Scientist: The site on FliT, a flagellar protein from Pseudogulbenkiania, poses a mixed chemical problem. Nonpolar Met12, Ala15, Ile17 and Val65 sit among charged Lys13, Glu19, Arg32, Glu39 and Glu61, with His16 in their midst. A binder has to cover the greasy parts without stranding the charges.
The target: MDEDVGLSSQVMKLAHITEAMLAAASNAEWERFTELDIERDAHYRQVILEVDAPALANSPELREVLDTVVTQSREIESLLIERCAELQYSLSLTNRQQKLQKIYR
The starting nanobody, numbered straight along the chain: QVQLVESGGGLVQAGGSLRLSCAASGITVSSSSMGWYRQAPGKERELVAGILPGNGVTYYADSVKGRFTISRDNAKNTVYLQMNSLKPEDTAVYYCAAWSYSPPNAEYWGQGTQVTVSS

Structure prediction before any mutation:
Amino acid sequence: MDEDVGLSSQVMKLAHITEAMLAAASNAEWERFTELDIERDAHYRQVILEVDAPALANSPELREVLDTVVTQSREIESLLIERCAELQYSLSLTNRQQKLQKIYR
Amino acid sequence: QVQLVESGGGLVQAGGSLRLSCAASGITVSSSSMGWYRQAPGKERELVAGILPGNGVTYYADSVKGRFTISRDNAKNTVYLQMNSLKPEDTAVYYCAAWSYSPPNAEYWGQGTQVTVSS
Repeated sequence: MDEDVGLSSQVMKLAHITEAMLAAASNAEWERFTELDIERDAHYRQVILEVDAPALANSPELREVLDTVVTQSREIESLLIERCAELQYSLSLTNRQQKLQKIYR
Repeated sequence: QVQLVESGGGLVQAGGSLRLSCAASGITVSSSSMGWYRQAPGKERELVAGILPGNGVTYYADSVKGRFTISRDNAKNTVYLQMNSLKPEDTAVYYCAAWSYSPPNAEYWGQGTQVTVSS
């Protein structure tokens, strides 16, 4: 199914869903944000399995897309911190952001 | 009902150029991830070029970088693939694909257009 298109397709899907999550967070659409985060986790795991230093060294285009994912994930983190302060609850979403930081490395 | 309709394929001499078009209906190109894939006989389908919604971040396979350009025209709801300096190894069926995370979350494919590059 989605496994027959390769790493570059998985990275582009990850980038798209990250952008959609940023838009959802920016618009306070939190149920939508949660649905996207679940789906992003699946793409994130596929990218971790296949991305390594030789793959990144051989594809500057792939690295640029992943750089965008990291930047948008940091923007998402800032929005989550702001929202959690409004809700006056312990932050439960910090671990999702750490998953993306591991893939960038 | 979503449709992606490719056009612009054909037979071309090596070194030549073609522009493929993908006219979309039922989805909005500016809010979807759009990509061009190709499949040569006996080979797996590969992503050739992709463009994200919004700011339009692009991706190109190493084999086409510098020769192919993906673009979109939001007013016409159409995505293009400009293919320059064509080589016989670019011969394939080219497919337009769209991925959307606006409900319903779905992936759509066109029927494909044949590109044949002769030496």

Colleague: The structures are computed, and so is every effect on binding, judged from how a structure prediction model scored the interface; nothing here is measured. In the starting model, the binder's Tyr59 covers the target's Ser8, Met12, Glu61 and Val65, and its Tyr101 reaches His16, Ile17, Glu39, Arg32 and His43. Lys65 pairs with Glu61, and Glu107 with Lys13. The starting design is the first incumbent.

Scientist: Begin in CDR2 with P53L/G54P. What does this double swap do to the interaction?

Colleague: It is predicted to loosen it. In the incumbent, Pro53 rests against the target's His16, while Gly54 only just reaches Glu19. In the mutant, the model can't place either new residue with confidence. Moving the proline along by one probably changes the loop's shape, but the pair can't tell us which swap does the harm. The starting design stays.

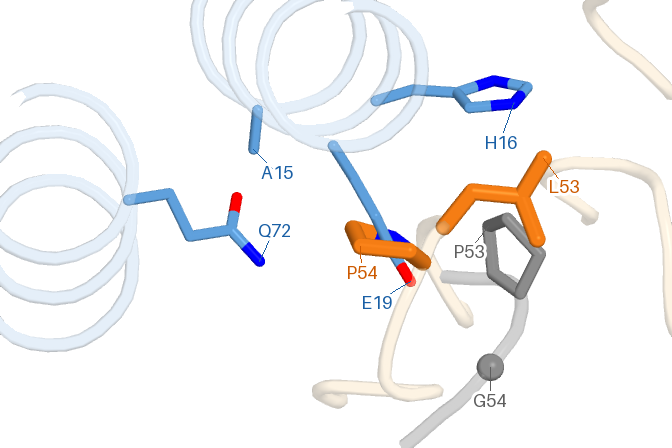
P53L/G54P laid onto the earlier design's pose, with the old side chains gray, the new ones orange and the target's Ala15, His16, Glu19 and Gln72 blue. Only one of the repeated predictions is pictured each time, with dashes for its possible hydrogen bonds; some don't hold up in repeat predictions, and the text doesn't count them.

Scientist: Then P53I alone, keeping Gly54. Does it retain, exceed or fall short of the incumbent's binding?

Colleague: It falls short, by prediction. Pro53's contact with the target's His16 is not replaced by any dependable placement of Ile53. Isoleucine is also nonpolar, so greasiness alone is probably not what this position needs. The incumbent is unchanged.

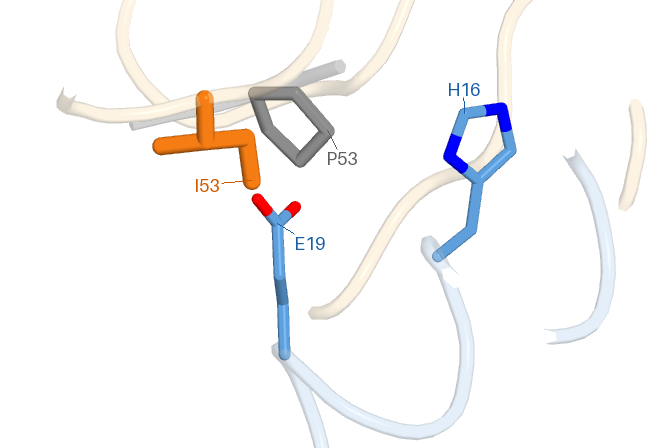
P53I, with the target's His16 and Glu19 drawn.

Scientist: Next, Y59G in CDR2 with E107A in CDR3. Does binding drop?

Colleague: Yes, the predicted binding drops. Tyr59 lies over the target's Ser8, Met12, Glu61 and Val65, and Glu107 forms a salt bridge with Lys13. Glycine has no side chain to cover that patch, and alanine has no charge to offer the lysine. Either loss could plausibly hurt, and this mutant doesn't separate them. Both original residues stay.

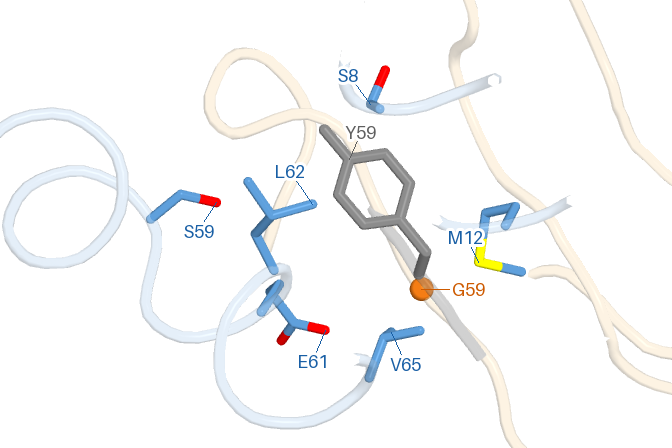
Y59G laid onto the earlier design's pose, with the target's Ser8, Met12, Ser59, Glu61, Leu62 and Val65 drawn.

Scientist: Back to position 53 with P53H, which puts a polar ring beside the target's His16. What does it do?

Colleague: It weakens binding, according to the model. The proline's contact with His16 gives way to a histidine whose position is uncertain. Isoleucine and histidine differ greatly in polarity, yet each does worse alone here, so proline's compact, rigid shape may be what matters. Pro53 stays.

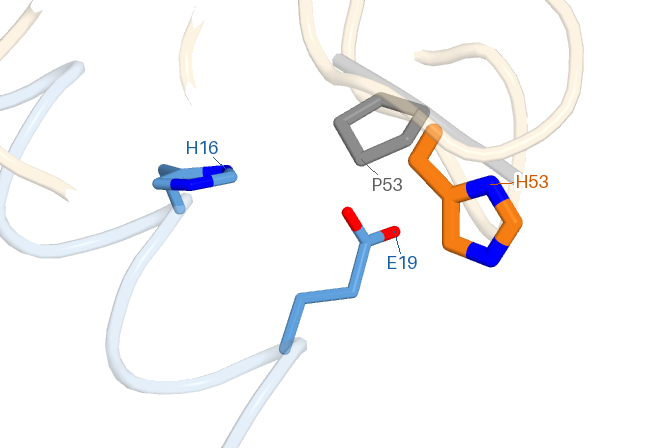
P53H, with the target's His16 and Glu19 drawn.

Scientist: Now N55F, also in CDR2. Is it a gain-of-affinity swap?

Colleague: No, it is predicted to reduce affinity. Asn55 makes only slight contact with the target's Glu19, and Phe55 finds no reliable position. A large, nonpolar ring is probably a poor neighbour for a charged glutamate. The incumbent keeps Asn55.

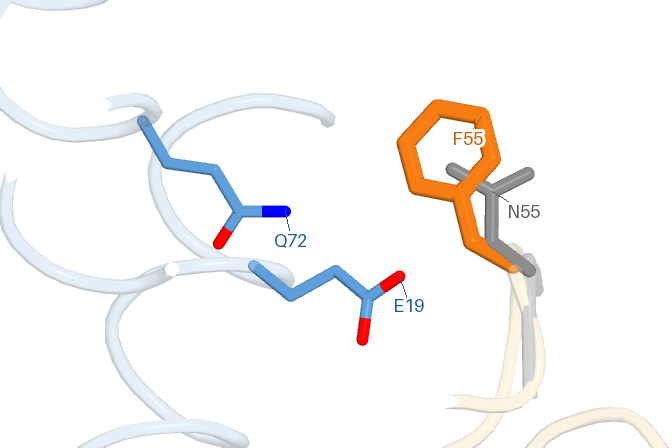
N55F, with the target's Glu19 and Gln72 drawn.

Scientist: G50F/W99K adds bulk in CDR2 and replaces an aromatic with a positive charge in CDR3. What is the consequence for binding?

Colleague: Reduced binding, as modelled. Gly50 lies at the edge of the target's Met12, and Trp99 hydrogen-bonds to His16 through its backbone. Neither replacement is placed with confidence. Lysine gives up the tryptophan's broad aromatic surface, which may contribute, but so may the bulk at 50; the two effects are not separated. Neither swap is kept.

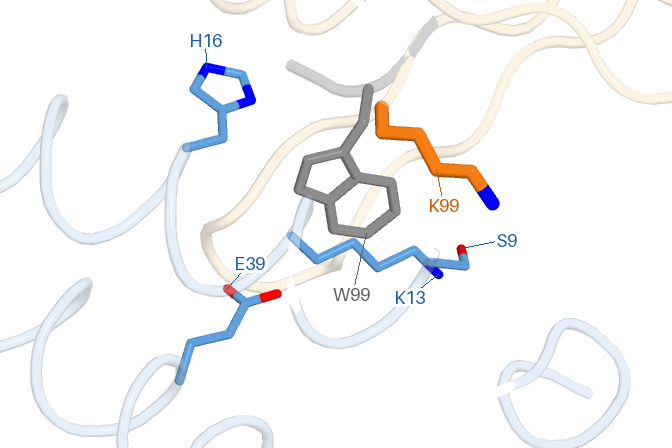
W99K laid onto the earlier design's pose, with the target's Ser9, Lys13, His16 and Glu39 drawn.

Scientist: I51L/S100A is gentler: one nonpolar residue for another in CDR2, and a lost hydroxyl in CDR3. Which way does it push the interaction?

Colleague: It loosens it, the model suggests. Ile51 has a marginal contact with the target's Met12, and Ser100 a similar one with His16. The mutant gives no trustworthy position for Leu51 or Ala100. Contacts this small don't explain the loss, and neither swap can be singled out. The incumbent stands.

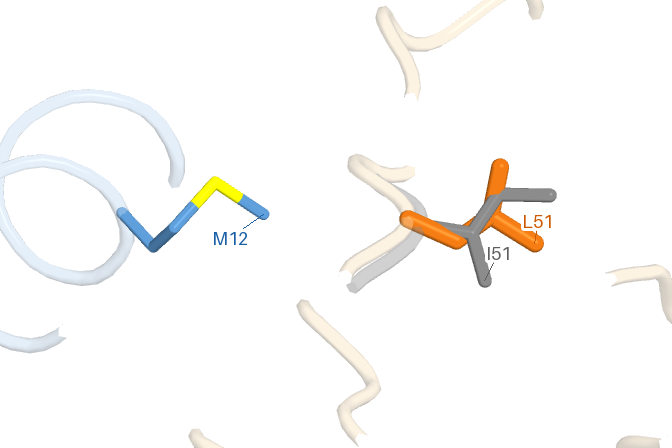
I51L, with the target's Met12 drawn.

Scientist: In CDR1, S32N exchanges one polar side chain for a larger one. How does it compare with the incumbent?

Colleague: It retains the predicted binding, no more. Residue 32 lies at the fringe of the target's His16 before and after. Elsewhere, Ser33 gains a hydrogen bond to His16, Trp99 touches Met12 and Asn105 meets Glu39. Those extras bring no clear benefit, a reminder that a longer contact list need not mean better binding. Ser32 stays.

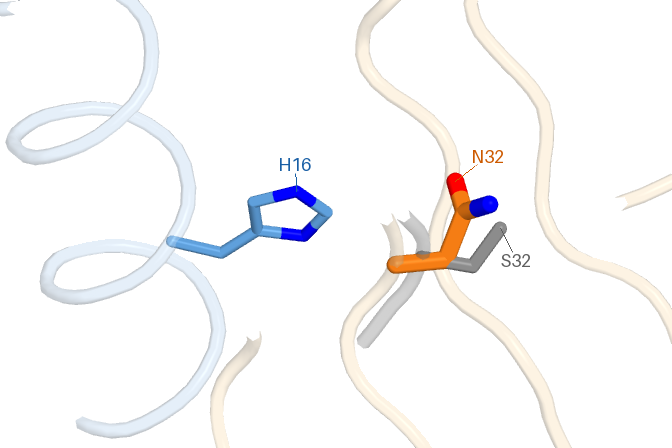
S32N, with the target's His16 drawn.

Scientist: S33D/P103D adds two negative charges, one in CDR1 and one in CDR3. Does binding to the target drop?

Colleague: Yes, it is expected to drop. Ser33 sits against the target's His16 and Pro103 against Arg32. An acid near that arginine sounds reasonable on charge alone, yet neither aspartate settles into a confident position. The contacts don't show which one costs more. Ser33 and Pro103 remain.

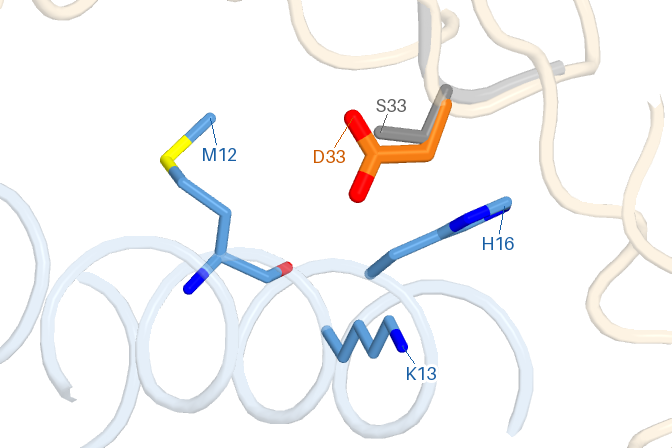
S33D laid onto the earlier design's pose, with the target's Met12, Lys13 and His16 drawn.

Scientist: Y101H shrinks the big CDR3 aromatic to a more polar ring. What does it do to binding?

Colleague: It weakens it, on the model's reckoning. Tyr101 touches the target's His16, Ile17 and Glu39, hydrogen-bonds to His43, and bonds to Arg32 through its backbone. The model is unsure where His101 goes. A more polar ring is probably less at home beside Ile17. Tyr101 stays for now.

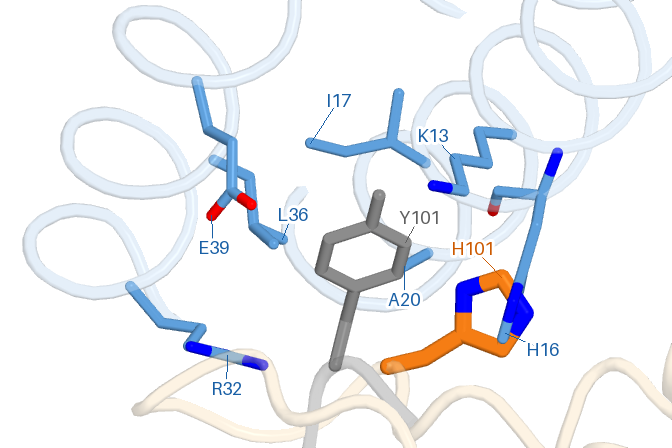
Y101H laid onto the earlier design's pose, with the target's Lys13, His16, Ile17, Ala20, Arg32, Leu36 and Glu39 drawn.

Scientist: G54L, without any change at Pro53, gives CDR2 a nonpolar side chain where it had none. Does affinity gain?

Colleague: Yes, predicted affinity improves. Gly54 only grazes the target's Glu19, whereas Leu54 lies against it and hydrogen-bonds to it through the backbone. Tyr60 also gains a backbone hydrogen bond to Glu61. The likely benefit of leucine is simply more surface for contact. G54L is carried forward in the new incumbent.

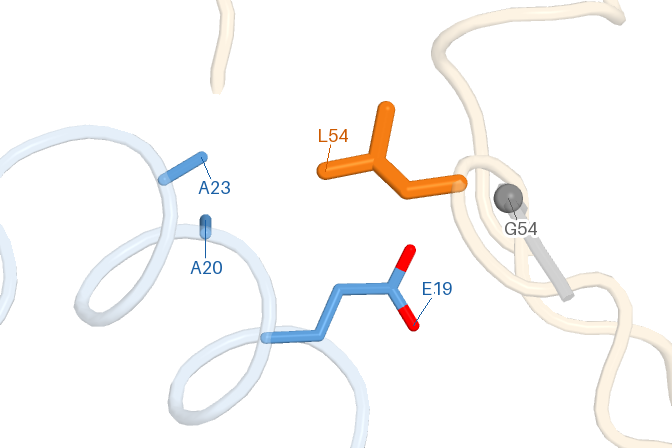
G54L, with the target's Glu19, Ala20 and Ala23 drawn.

Scientist: On top of G54L, try Y101L, which removes the ring and its hydroxyl. What is the consequence?

Colleague: Enhanced binding, and by a large predicted margin. Tyr101 had contacts with the target's His16, Ile17, Leu36 and Glu39, plus a hydrogen bond to His43. Leu101 keeps only His16, Ile17 and the backbone bond to Arg32. The shorter list doesn't explain so big a gain. One inference that also fits the histidine result is that this spot favours a nonpolar side chain. Y101L joins G54L in the incumbent.

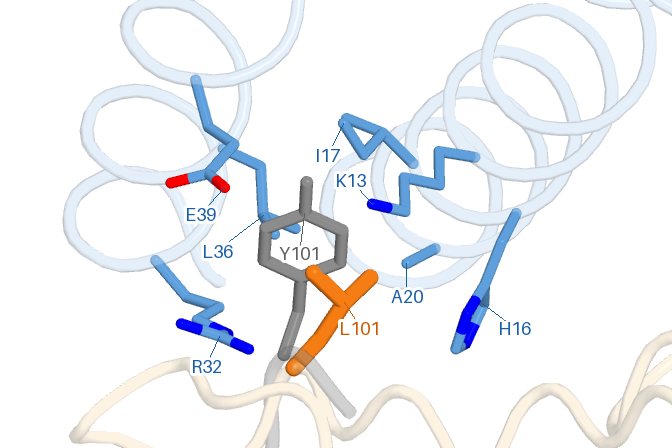
Y101L, with the target's Lys13, His16, Ile17, Ala20, Arg32, Leu36 and Glu39 drawn.

Scientist: Could Tyr59 go the same way? Y59I also trades the ring for a branched nonpolar chain. What happens to the interaction?

Colleague: It loosens badly in the predictions, a large loss. Tyr59 now covers the target's Ser8, Met12, Glu61, Leu62 and Val65, and Ile59 has no confident placement there. This patch mixes polar and nonpolar residues, which a tyrosine, with both a ring and a hydroxyl, probably suits better than a purely greasy chain. Tyr59 stays.

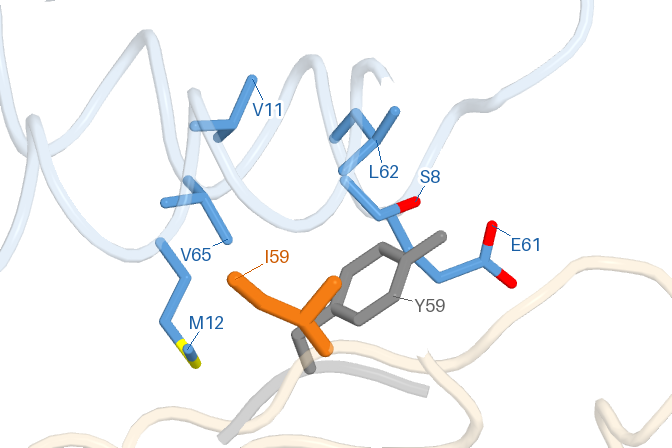
Y59I, with the target's Ser8, Val11, Met12, Glu61, Leu62 and Val65 drawn.

Scientist: N55S/E107D makes two polar side chains smaller, one in CDR2 and one in CDR3. Does the mutant match the incumbent?

Colleague: It exceeds it, by prediction. Asn55 bonds to the target's Glu19 through its backbone; Ser55 keeps that bond and adds one from its side chain. Asp107 preserves the salt bridge with Lys13. Tyr59 loses its contact with Val65. The new serine bond is a plausible source of the gain, but the swaps came together, so neither earns sole credit. Both are carried forward.

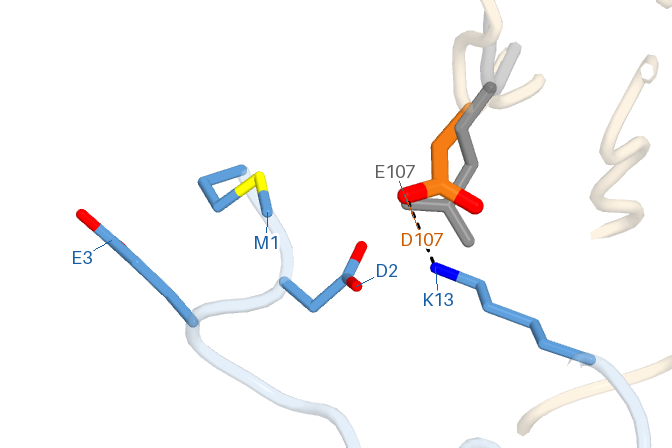
E107D, with the target's Met1, Asp2, Glu3 and Lys13 drawn.

Scientist: S31T adds one methyl group in CDR1. Does binding drop?

Colleague: No, it holds steady in the model. Residue 31 has only a glancing contact with the target's His16, as serine or as threonine. So small an addition at the margin probably has little to act on. Ser31 stays.

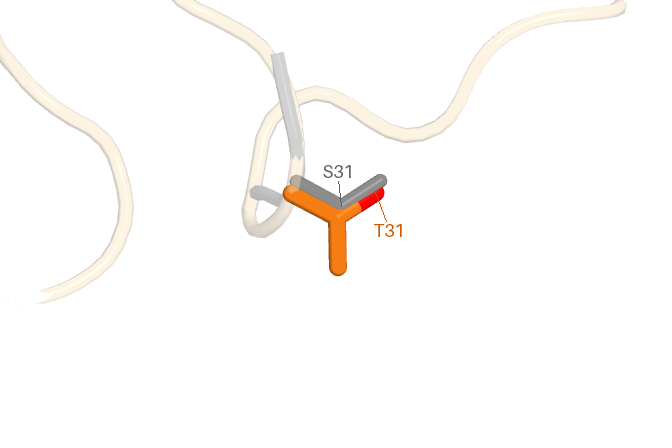
S31T, with no target residue close enough to be drawn.

Scientist: S100D/S102D brings two acids into CDR3, near the target's Arg32. What does that do to binding?

Colleague: Nothing notable is predicted; binding holds steady. Ser100 has no lasting contact, and neither does Asp100. Ser102 sits at the edge of Arg32, and Asp102 forms a salt bridge with it. Tyr37 also gains Val5, and Tyr59 regains Val65, but Leu101 loses its backbone bond to Arg32. That loss may offset the gains. The incumbent is kept.

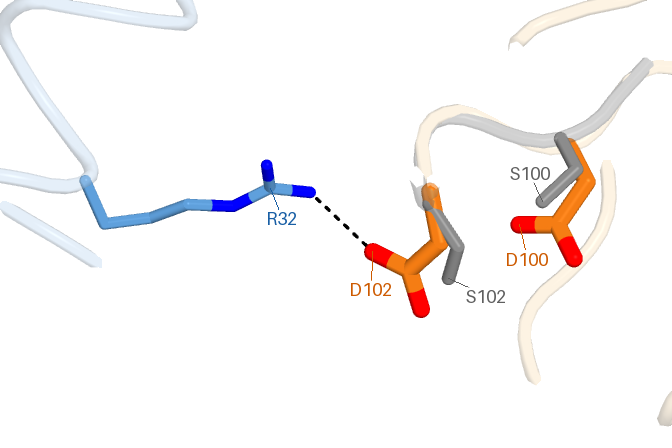
S102D/S100D, with the target's Arg32 drawn.

Scientist: Separate them, then. Is S100D alone a gain-of-affinity swap?

Colleague: No, predicted affinity is unchanged. Asp100 comes only marginally close to the target's His16, and Tyr59 again recovers Val65. A charge with so little contact probably has little influence. Ser100 stays.

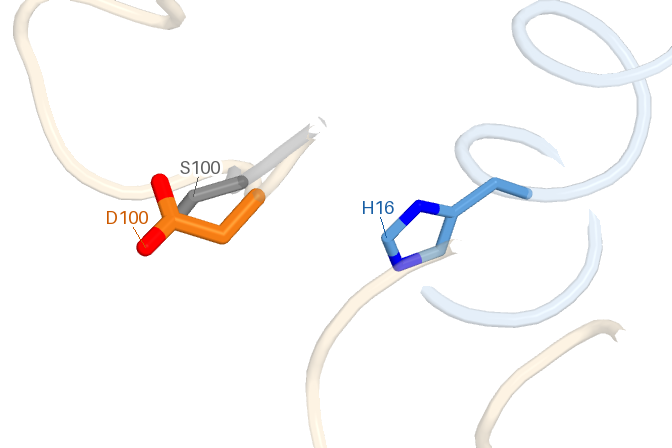
S100D, with the target's His16 drawn.

Scientist: And S102D alone?

Colleague: Unaltered binding, as computed. Asp102 stays at the fringe of the target's Arg32, just as Ser102 does, and the salt bridge seen in the double mutant doesn't appear. Opposite charges close by are evidently no guarantee of a pairing in the model. Ser102 stays.

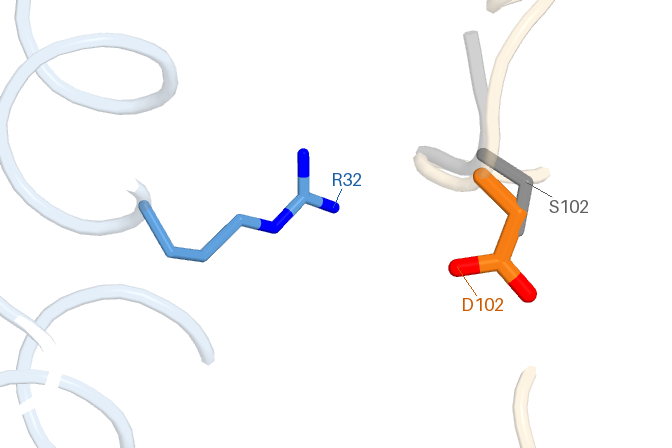
S102D, with the target's Arg32 drawn.

Scientist: So which design ends up best?

Colleague: The one carrying G54L, Y101L, N55S and E107D. It is predicted to bind far better than the start, though its modelled interface earns only moderate confidence.
The final sequence: QVQLVESGGGLVQAGGSLRLSCAASGITVSSSSMGWYRQAPGKERELVAGILPLSGVTYYADSVKGRFTISRDNAKNTVYLQMNSLKPEDTAVYYCAAWSLSPPNADYWGQGTQVTVSS

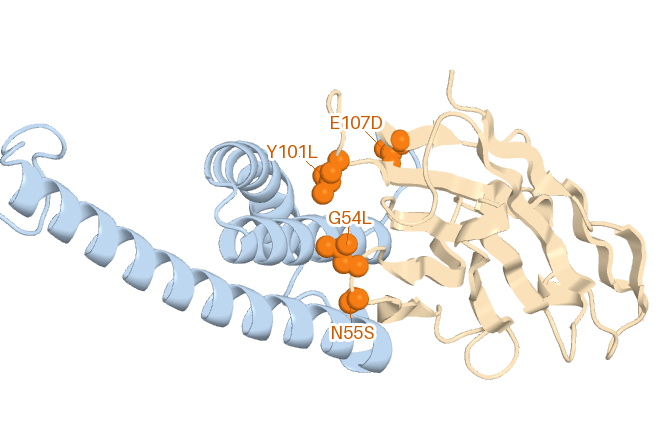
The whole final complex, with the target pale blue, the binder pale orange and the side chains that differ from the start shown as orange spheres.

Scientist: What does this target want from a binder, then?

Colleague: The predictions favor a nonpolar side chain at 101, where leucine beats tyrosine and histidine doesn't, set against the target's His16 and Ile17. They favor tyrosine at 59, over Met12 and Glu61; isoleucine there is costly. In CDR2, keep proline at 53 by His16 and put leucine at 54 by Glu19. At 55, a small polar residue looks better than phenylalanine, though serine was tried only alongside E107D. An acid at 107 keeps the salt bridge with Lys13; alanine did worse, but only together with Y59G.

Scientist: And the rest?

Colleague: Lys65 pairs with the target's Glu61 and Arg45 with Asp4 in the final model, so they are sensible to keep, though neither was varied. Trp99 touches Lys13, His16, Ile17 and His43, and its one replacement, made together with G50F, did worse. Avoid counting on extra acids at 100 or 102, which bring no predicted gain, and avoid judging a swap by its number of contacts: Y101L has fewer and is still predicted to be much better.